# Refining a minibinder against an outer membrane beta-barrel protein

The target was an outer membrane beta-barrel protein from *Chitinophaga terrae*.

Target sequence: MKNTTVVKFTLLLSMLTPASQLLAQQSNANVNTIRVTGYAGIMHPIVTFGNDGAKFNFNGAYTGGLVTGINLWKSQRVGFSFETVGIITTGNGTSKMSKLLLHPGLLIGLGNGFTLANRAALETSGRYGVTAVLNKVIVKKKDHSYFIALPIPARFGNNLPSTVGVGFQFGLSF

Starting binder: VEIIVVVEDDDDAEDDDTTATIEISKNEDGTTITVRLRGKGSTKTRPLLAELVKTYLKFIFSFLSLFFS

In silico complex, binder last:
């Protein structure tokens, strides 16, 4: 329960505060309509930069994520997203879920199927940070859409060096 | 706070996008938030969306409750 715990709560609160304001705005209007989607996908870390330089995901072990979330769009330009990611690490003949990632964020619609998400990150490992995500809907169907995304996570804390990474996401929205 | 999510068909809708209408009612026992998910025609994924929305909203309100208690 040290300074890192206070930073984690502050970071999470800073992202949950916009969500709370969005929900409070809805409570001030008895009838309000928003566009809602859910999604699931995979997150594939590619490279992480830290104090020892670049580390690629296939250097001794593989880490990937199973993503679920919801998007609540107030308009075509502004929304909120709440996401969780189950992180799975595979190596030495075993696979295990190594941590969970709580990933709330603000959505900015950029048009033409592009979305910028600014997410707060809190991991059960004790790491925290932020993630910028550029999302693109690549195929739109009647009941669902397919998307790709480029997440750029920054992570801090847990007595480990600060890192910045680059990954890839592919998923299905509905 | 109690959260209720209901799936409804809206055959008059012009597209298949799912929209939510949020209704808030207060009584002496507390606050109920009702989310109505509507869209044109039936889709197999709308009940899954409803469960995801309910789960995430319950989590969000539980977290806020801990912070402001």
């Amino acid at each position: 329960m040290k300074n890192t715990t206070v930073v984690k709560f502050t970071l999470l609160l800073s992202m949950l505060t916009p969500a709370s304001q969005l929900l409070a705005q809805q409570s001030n209007a008895n009838v309000n309509t928003i566009r809602v989607t859910g999604y699931a996908g995979i997150m594939h870390p590619i490279v992480t930069f830290g104090n020892d330089g670049a580390k690629f995901n296939f250097n001794g072990a593989y880490t990937g994520g199973l993503v679920t979330g919801i998007n609540l769009w107030k308009s075509q330009r502004v929304g909120f997203s709440f996401e969780t990611v189950g992180i799975i690490t595979t190596g030495n003949g075993t696979s295990k879920m190594s941590k969970l990632l709580l990933h709330p964020g603000l959505l900015i619609g950029l048009g033409n199927g592009f979305t910028l998400a600014n997410r707060a990150a809190l991991e059960t490992s004790g790491r925290y940070g932020v993630t910028a995500v550029l999302n693109k809907v690549i195929v739109k169907k009647k009941d669902h859409s397919y998307f790709i995304a480029l997440p750029i996570p920054a992570r801090f804390g847990n007595n480990l060096p600060s890192t910045v990474g680059v990954g890839f996401q592919f998923g299905l929205s509905f | 706070v109690e959260i209720i999510v209901v799936v409804e068909d809206d055959d008059d809708a012009e597209d298949d996008d799912t929209t939510a209408t949020i209704e808030i009612s207060k009584n002496e026992d507390g606050t109920t938030i009702t989310v109505r998910l509507r869209g044109k025609g039936s889709t197999k994924t709308r009940p899954l969306l409803a469960e995801l929305v309910k789960t995430y909203l319950k989590f969000i309100f539980s977290f806020l409750s801990l912070f402001f208690s």

Every structure and outcome here reflects a computed view of the interface, not a laboratory measurement.

## The middle of the binder helix

L52E+Y56A ranked far worse than the starting design. Binder L52 had rested against target I70 and F174, while Y56 had hydrogen bonded to target T68 and T84. The variant could not be placed reliably. Adding charge to a greasy patch while removing a large ring probably undermined the helix's footing.

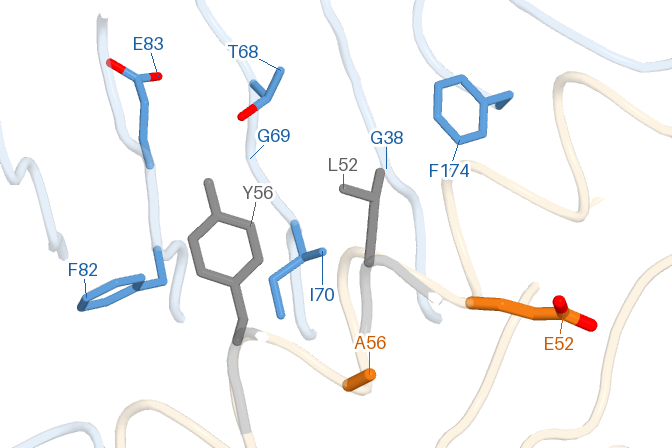
L52E+Y56A overlaid on the earlier pose near target T68, I70 and F174, with old side chains gray, new ones orange and target residues blue. Each close-up shows one of several predicted models, with close polar atoms joined by dashes; the text counts only contacts that most of the models share.

D16N+A20Q+V53M+Y56W was predicted to be harmful, and the start remained the current lead. No dependable binding mode emerged. Tryptophan lacks tyrosine's hydroxyl, and glutamine may have crowded the strand where binder A20 met target I34 and V36, but neither effect was isolated.

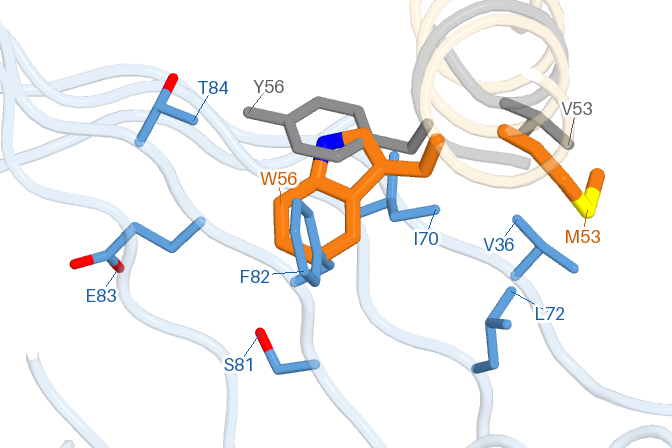
Y56W+V53M overlaid on the earlier pose near target V36, I70 and F82.

I24P+G41Q+L52F+Y56H ranked better and became the current lead. Binder F52 kept target F174 and exchanged I70 for A40 and T68. The smaller H56 still hydrogen bonded to target T68 and added the backbone of G69. On the strand, P24 retained target S27, while loop residue Q41 had no steady partner. The new rings plausibly fitted well together, though all four replacements share the credit.

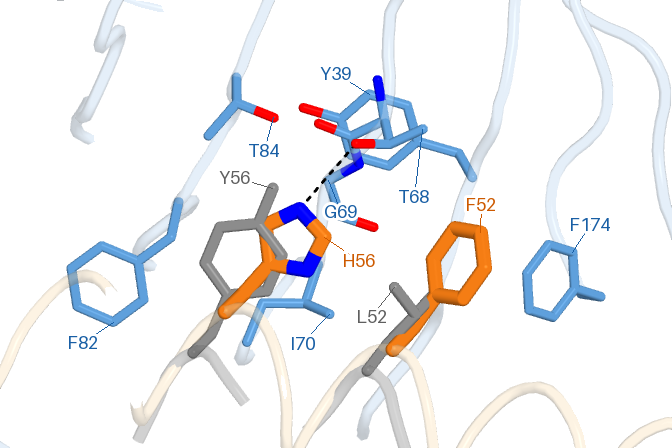
Y56H+L52F beside target T68, G69, I70 and F174.

## The loops, pairing strand and helix ends

With D17V+P47Q, computed binding went up, and both replacements were carried forward. Binder V17 lay against target R35, as the aspartate had, and helix position 47 still made no steady contact. Elsewhere, binder Q41 and S42 gained hydrogen bonds to target D143 as T45 lost its bond to that residue's backbone. An acid beside the arginine was apparently unnecessary.

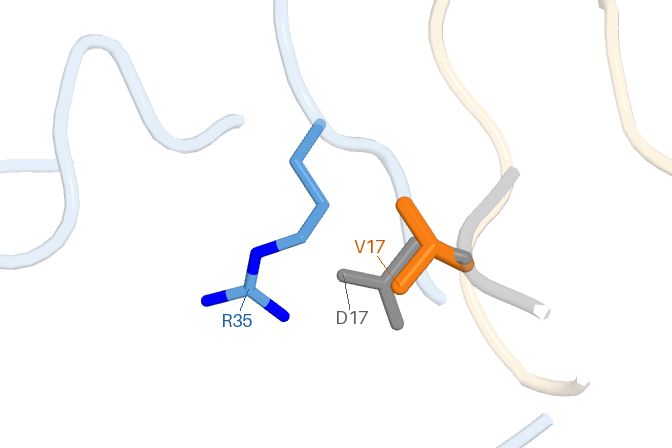
D17V next to target R35.

Predicted affinity was much lower for D16S+V17I+L49F+L64M. In the current lead, binder D16 formed a salt bridge with target K140, and helix residue L49 sat against target T37 and F174. Losing the charge or enlarging the leucine could have mattered, but the variant's placement was too uncertain to tell.

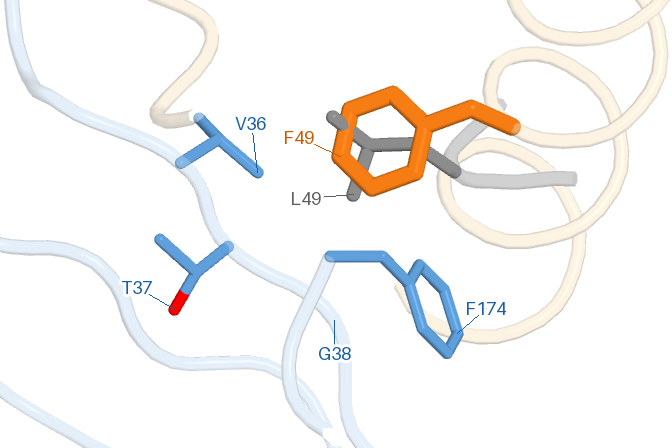
L49F near target V36, T37 and F174.

A20E+L49D+I60L+F67Y ranked far worse, with no convincing docked arrangement. Along the helix, L49 had touched target F174, I60 target F80 and F82, and F67 target F9, L12 and L13. These nonpolar partners offer little to an acid or a hydroxyl, so the added polarity was a likely cause.

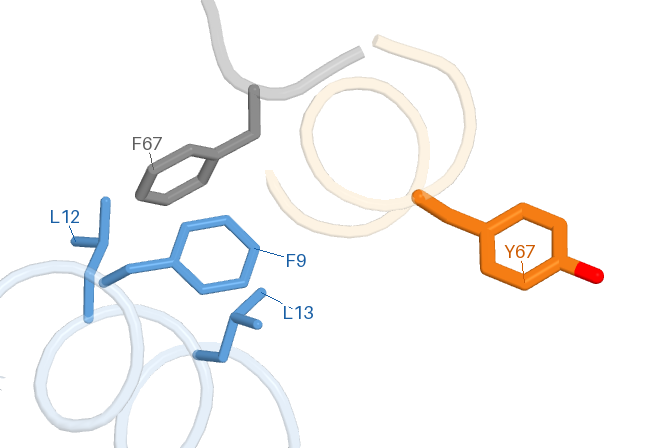
F67Y overlaid on the earlier pose near target F9, L12 and L13.

For T19I+T34H+Q41G+F67L, computed binding went down. Strand residue I19 settled against target T33 and R35, and binder H34 made no steady contact. However, G41 lost the hydrogen bond to target D143, and L67 kept only target F9. A more flexible loop may have outweighed the added strand packing.

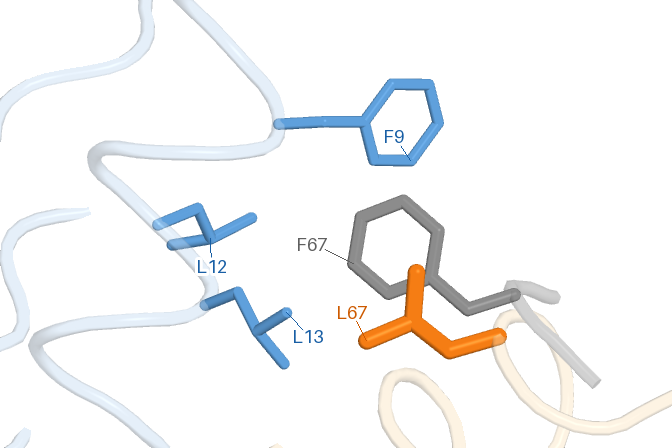
F67L beside target F9, L12 and L13.

D15E+L48F was predicted to be very harmful. Loop residue 15 lost its contact with target K142, while helix residue 48 still met target F174. The binder strand even gained packing, so the contacts do not readily explain so large a drop.

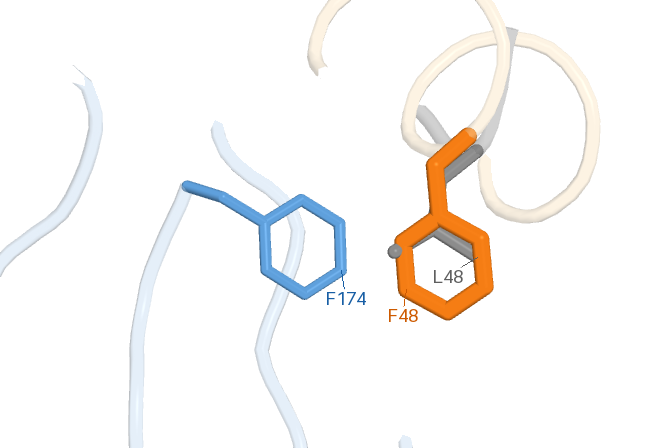
L48F next to target F174.

## The helix face along target F82 and F174

V17D+N27D+T31I+H56Y ranked worse. Restoring binder Y56 recovered the hydrogen bond to target T84, D17 still touched target R35, and binder positions 27 and 31 had no steady partners. Tyrosine's wider reach was therefore not enough. The result suggested that V17, H56 or both were worth keeping.

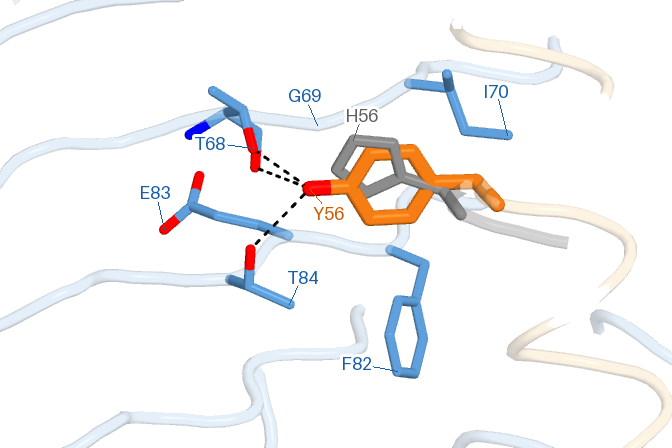
H56Y among target T68, I70, F82 and T84.

Computed binding fell sharply with D15T+A20N+F59Y+L64F, and no trustworthy pose remained. Binder F59 had leaned on target F82 and T84, L64 on target L16, and A20 had paired with the backbone of target I34. A buried hydroxyl or extra bulk might have disturbed these fits.

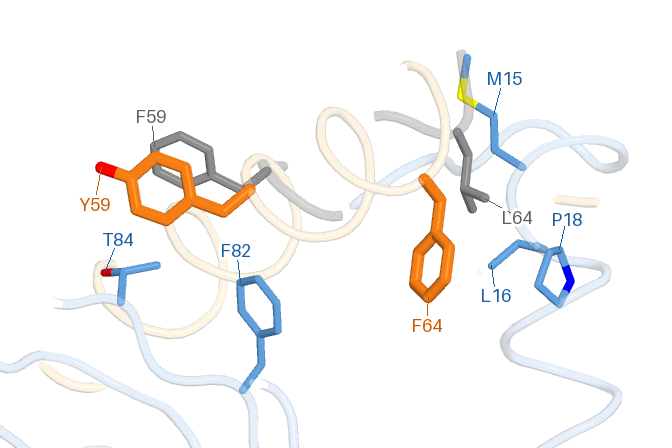
F59Y+L64F near target L16, F82 and T84.

L49V+F52T+I60Y had much lower predicted affinity. Binder Y60 gained hydrogen bonds to the backbone of target E83 and H103, but V49 lost target T37, and T52 exchanged target A40, T68 and F174 for I70. Valine and threonine are short, beta-branched and less comfortable in helices, which probably cost more than the new bonds supplied.

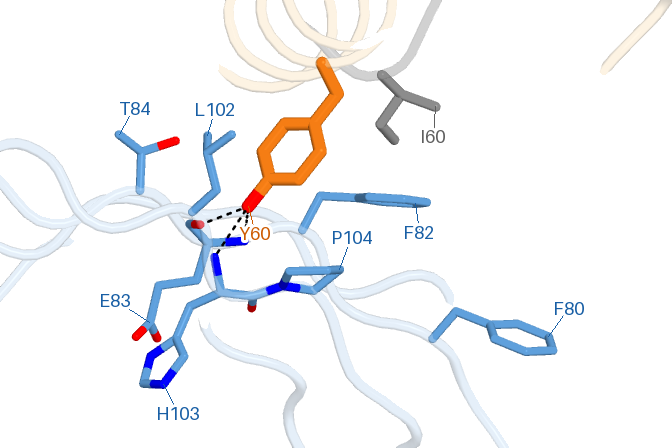
I60Y beside target F82, E83, H103 and P104.

D16N+L48A+L49F+F67L ranked far worse. Binder N16 lost the salt bridge to target K140, A48 no longer reached target F174, and L67 had no steady contact. Although F49 added target V36, binder Q41 and S42 lost their hydrogen bonds to target D143. Extra bulk at 49 seemingly could not offset these scattered losses.

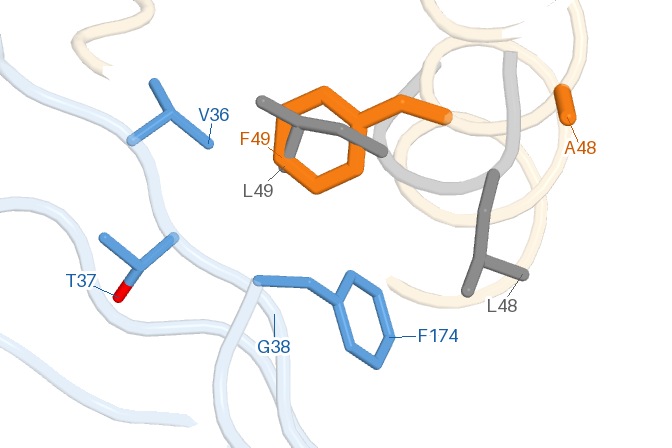
L49F+L48A near target V36, T37 and F174.

I4K+F59L+F67L was predicted to be helpful and became the current lead. Binder L59 kept target F82 but not T84, L67 kept only target F9, and binder F63 gained target F82. Strand residue K4 made no steady contact. These changes do not clearly explain the gain. F67L had also appeared in losing designs, which shows why a group's result cannot be assigned to each member.

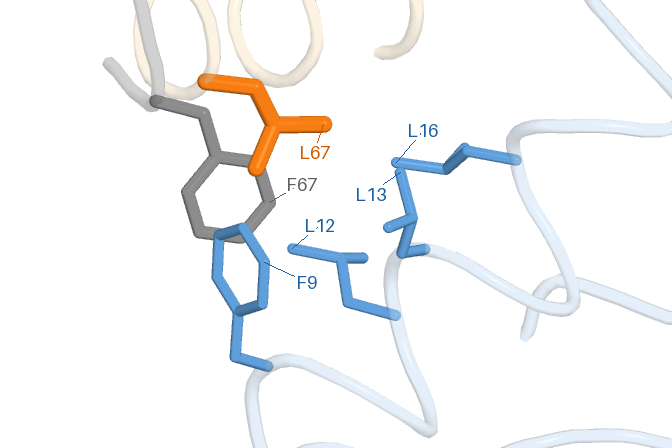
F67L near target F9, L12, L13 and L16.

## The pairing strand and the neighboring helix face

With A20V+F52L, computed binding went down steeply. Binder V20 preserved the backbone bond to target I34 and added packing against I34 and V36. L52 kept target T68 and F174 but exchanged A40 for G38, while binder F61 and L67 lost their contacts. The bulkier strand residue or the missing ring may have shifted the whole helix.

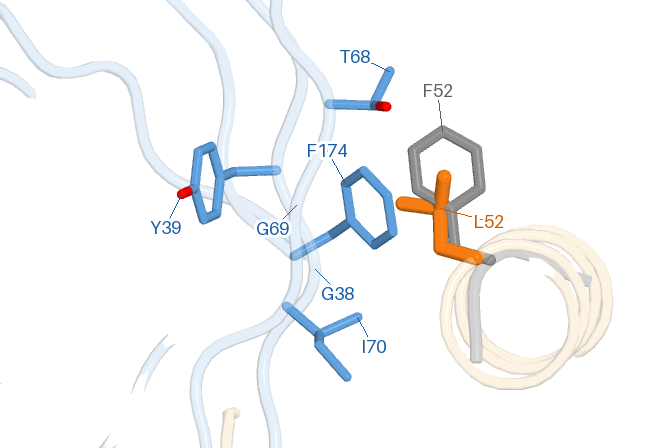
F52L near target G38, T68 and F174, with the old binder overlaid on the new pose.

Predicted affinity was higher for E14P+T19E+Q41K+S65D, which became the current lead. Strand residue E19 made firmer contact with target T33. K41 stayed against target D143 but lost glutamine's hydrogen bond, and binder P14 and D65 had no steady partners. Lysine near an aspartate could be electrostatically favorable, although no salt bridge appeared there.

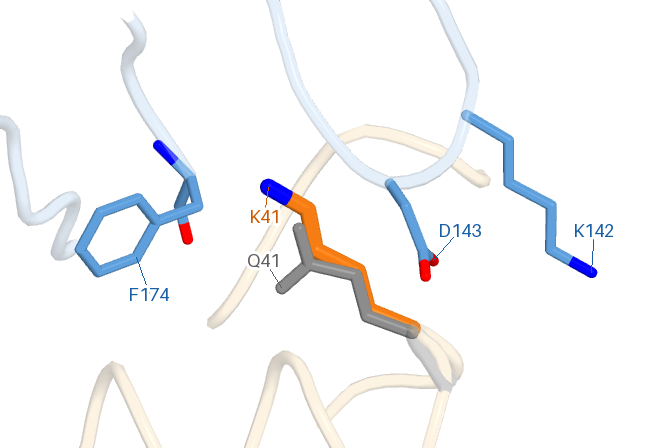
Q41K beside target K142, D143 and F174.

T18N+F52H+L64F+L67I ranked far worse. Binder N18 added hydrogen bonds to the backbone of target V36 and F174, and H52 did likewise with target Y39 and G69. F64 reached target L16, and I67 moved from target F9 to L12. The richer contacts do not explain the drop, though stripping water from polar groups may have cost more than their bonds returned.

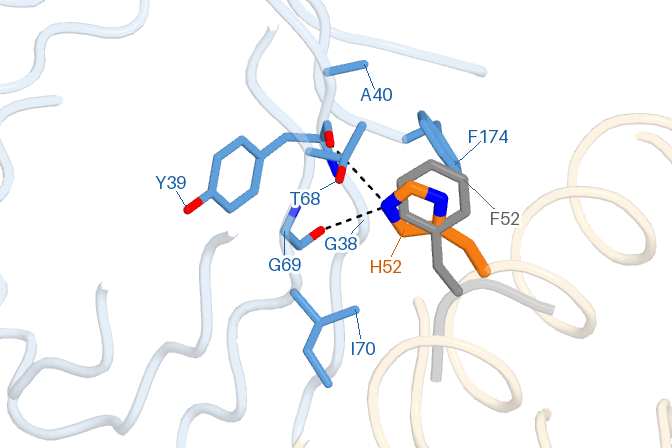
F52H among target Y39, T68, G69 and F174.

E19I+F52G+L64V was predicted to be very harmful. Binder I19 added target R35, but G52 only grazed target I70, and V64 lost a marginal contact with target S20. Glycine was the likeliest culprit, since it removes the ring and tends to destabilize helices.

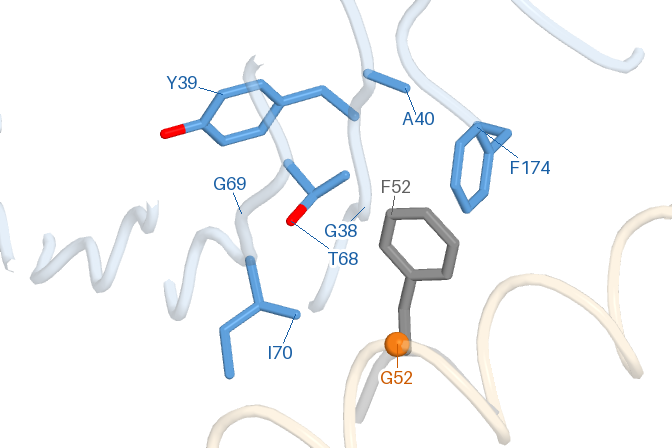
F52G near target A40, T68, I70 and F174.

D16F+A20P+L48Y+L49K gave much lower predicted affinity and could not be positioned with confidence. Proline lacks the backbone NH used in strand pairing, so it may have broken the link to target I34. The design also removed the acid facing target K140 and put a charge where binder L49 had met target V36, T37 and F174.

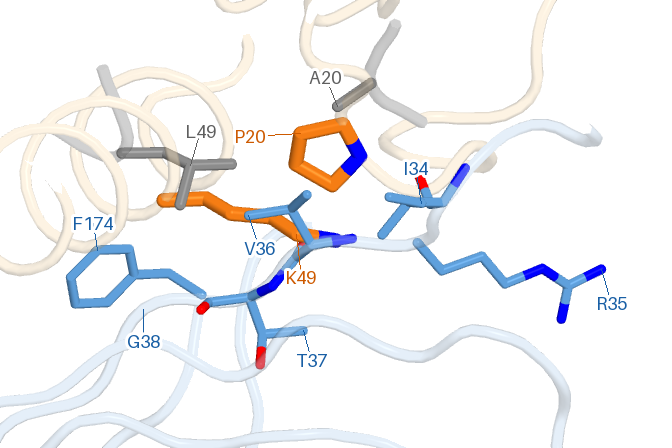
A20P+L49K overlaid on the earlier pose near target I34, V36 and F174.

## The whole interface

The best design was the one produced by E14P+T19E+Q41K+S65D, and it ranked far better than the start. Altogether it carried I4K+E14P+D17V+T19E+I24P+G41K+P47Q+L52F+Y56H+F59L+S65D+F67L.

Final binder: VEIKVVVEDDDDAPDDVTEATIEPSKNEDGTTITVRLRGKKSTKTRQLLAEFVKTHLKLIFSFLDLLFS

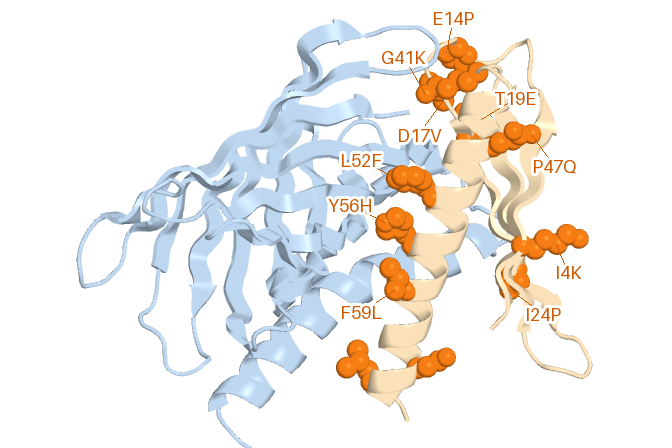
The final complex, with the target pale blue, the binder pale orange and side chains that differ from the start as orange spheres.

The predictions favored a largely hydrophobic helix face, with leucines at binder positions 48 and 49 against target F174 and phenylalanine at 52 spanning target A40, T68 and F174. Histidine at 56 supplied a hydrogen bond to target T68, and aliphatic residues at 59 and 60 covered target F82. Leucine sufficed at 67.

They also favored backbone pairing of binder T18 and a small A20 with target V36 and I34. Polar loop residues completed the site, with an acid at 16 facing target K140, and K41 and S42 joining helix residue T45 around target D143.

The predictions argued against charge at binder positions 49 or 52, small or polar residues at 52, resizing L48 or L49, and larger residues or proline at 20. Because replacements always came in groups, these are recurring patterns rather than isolated effects. Extra hydrogen bonds alone did not reliably signal better computed binding.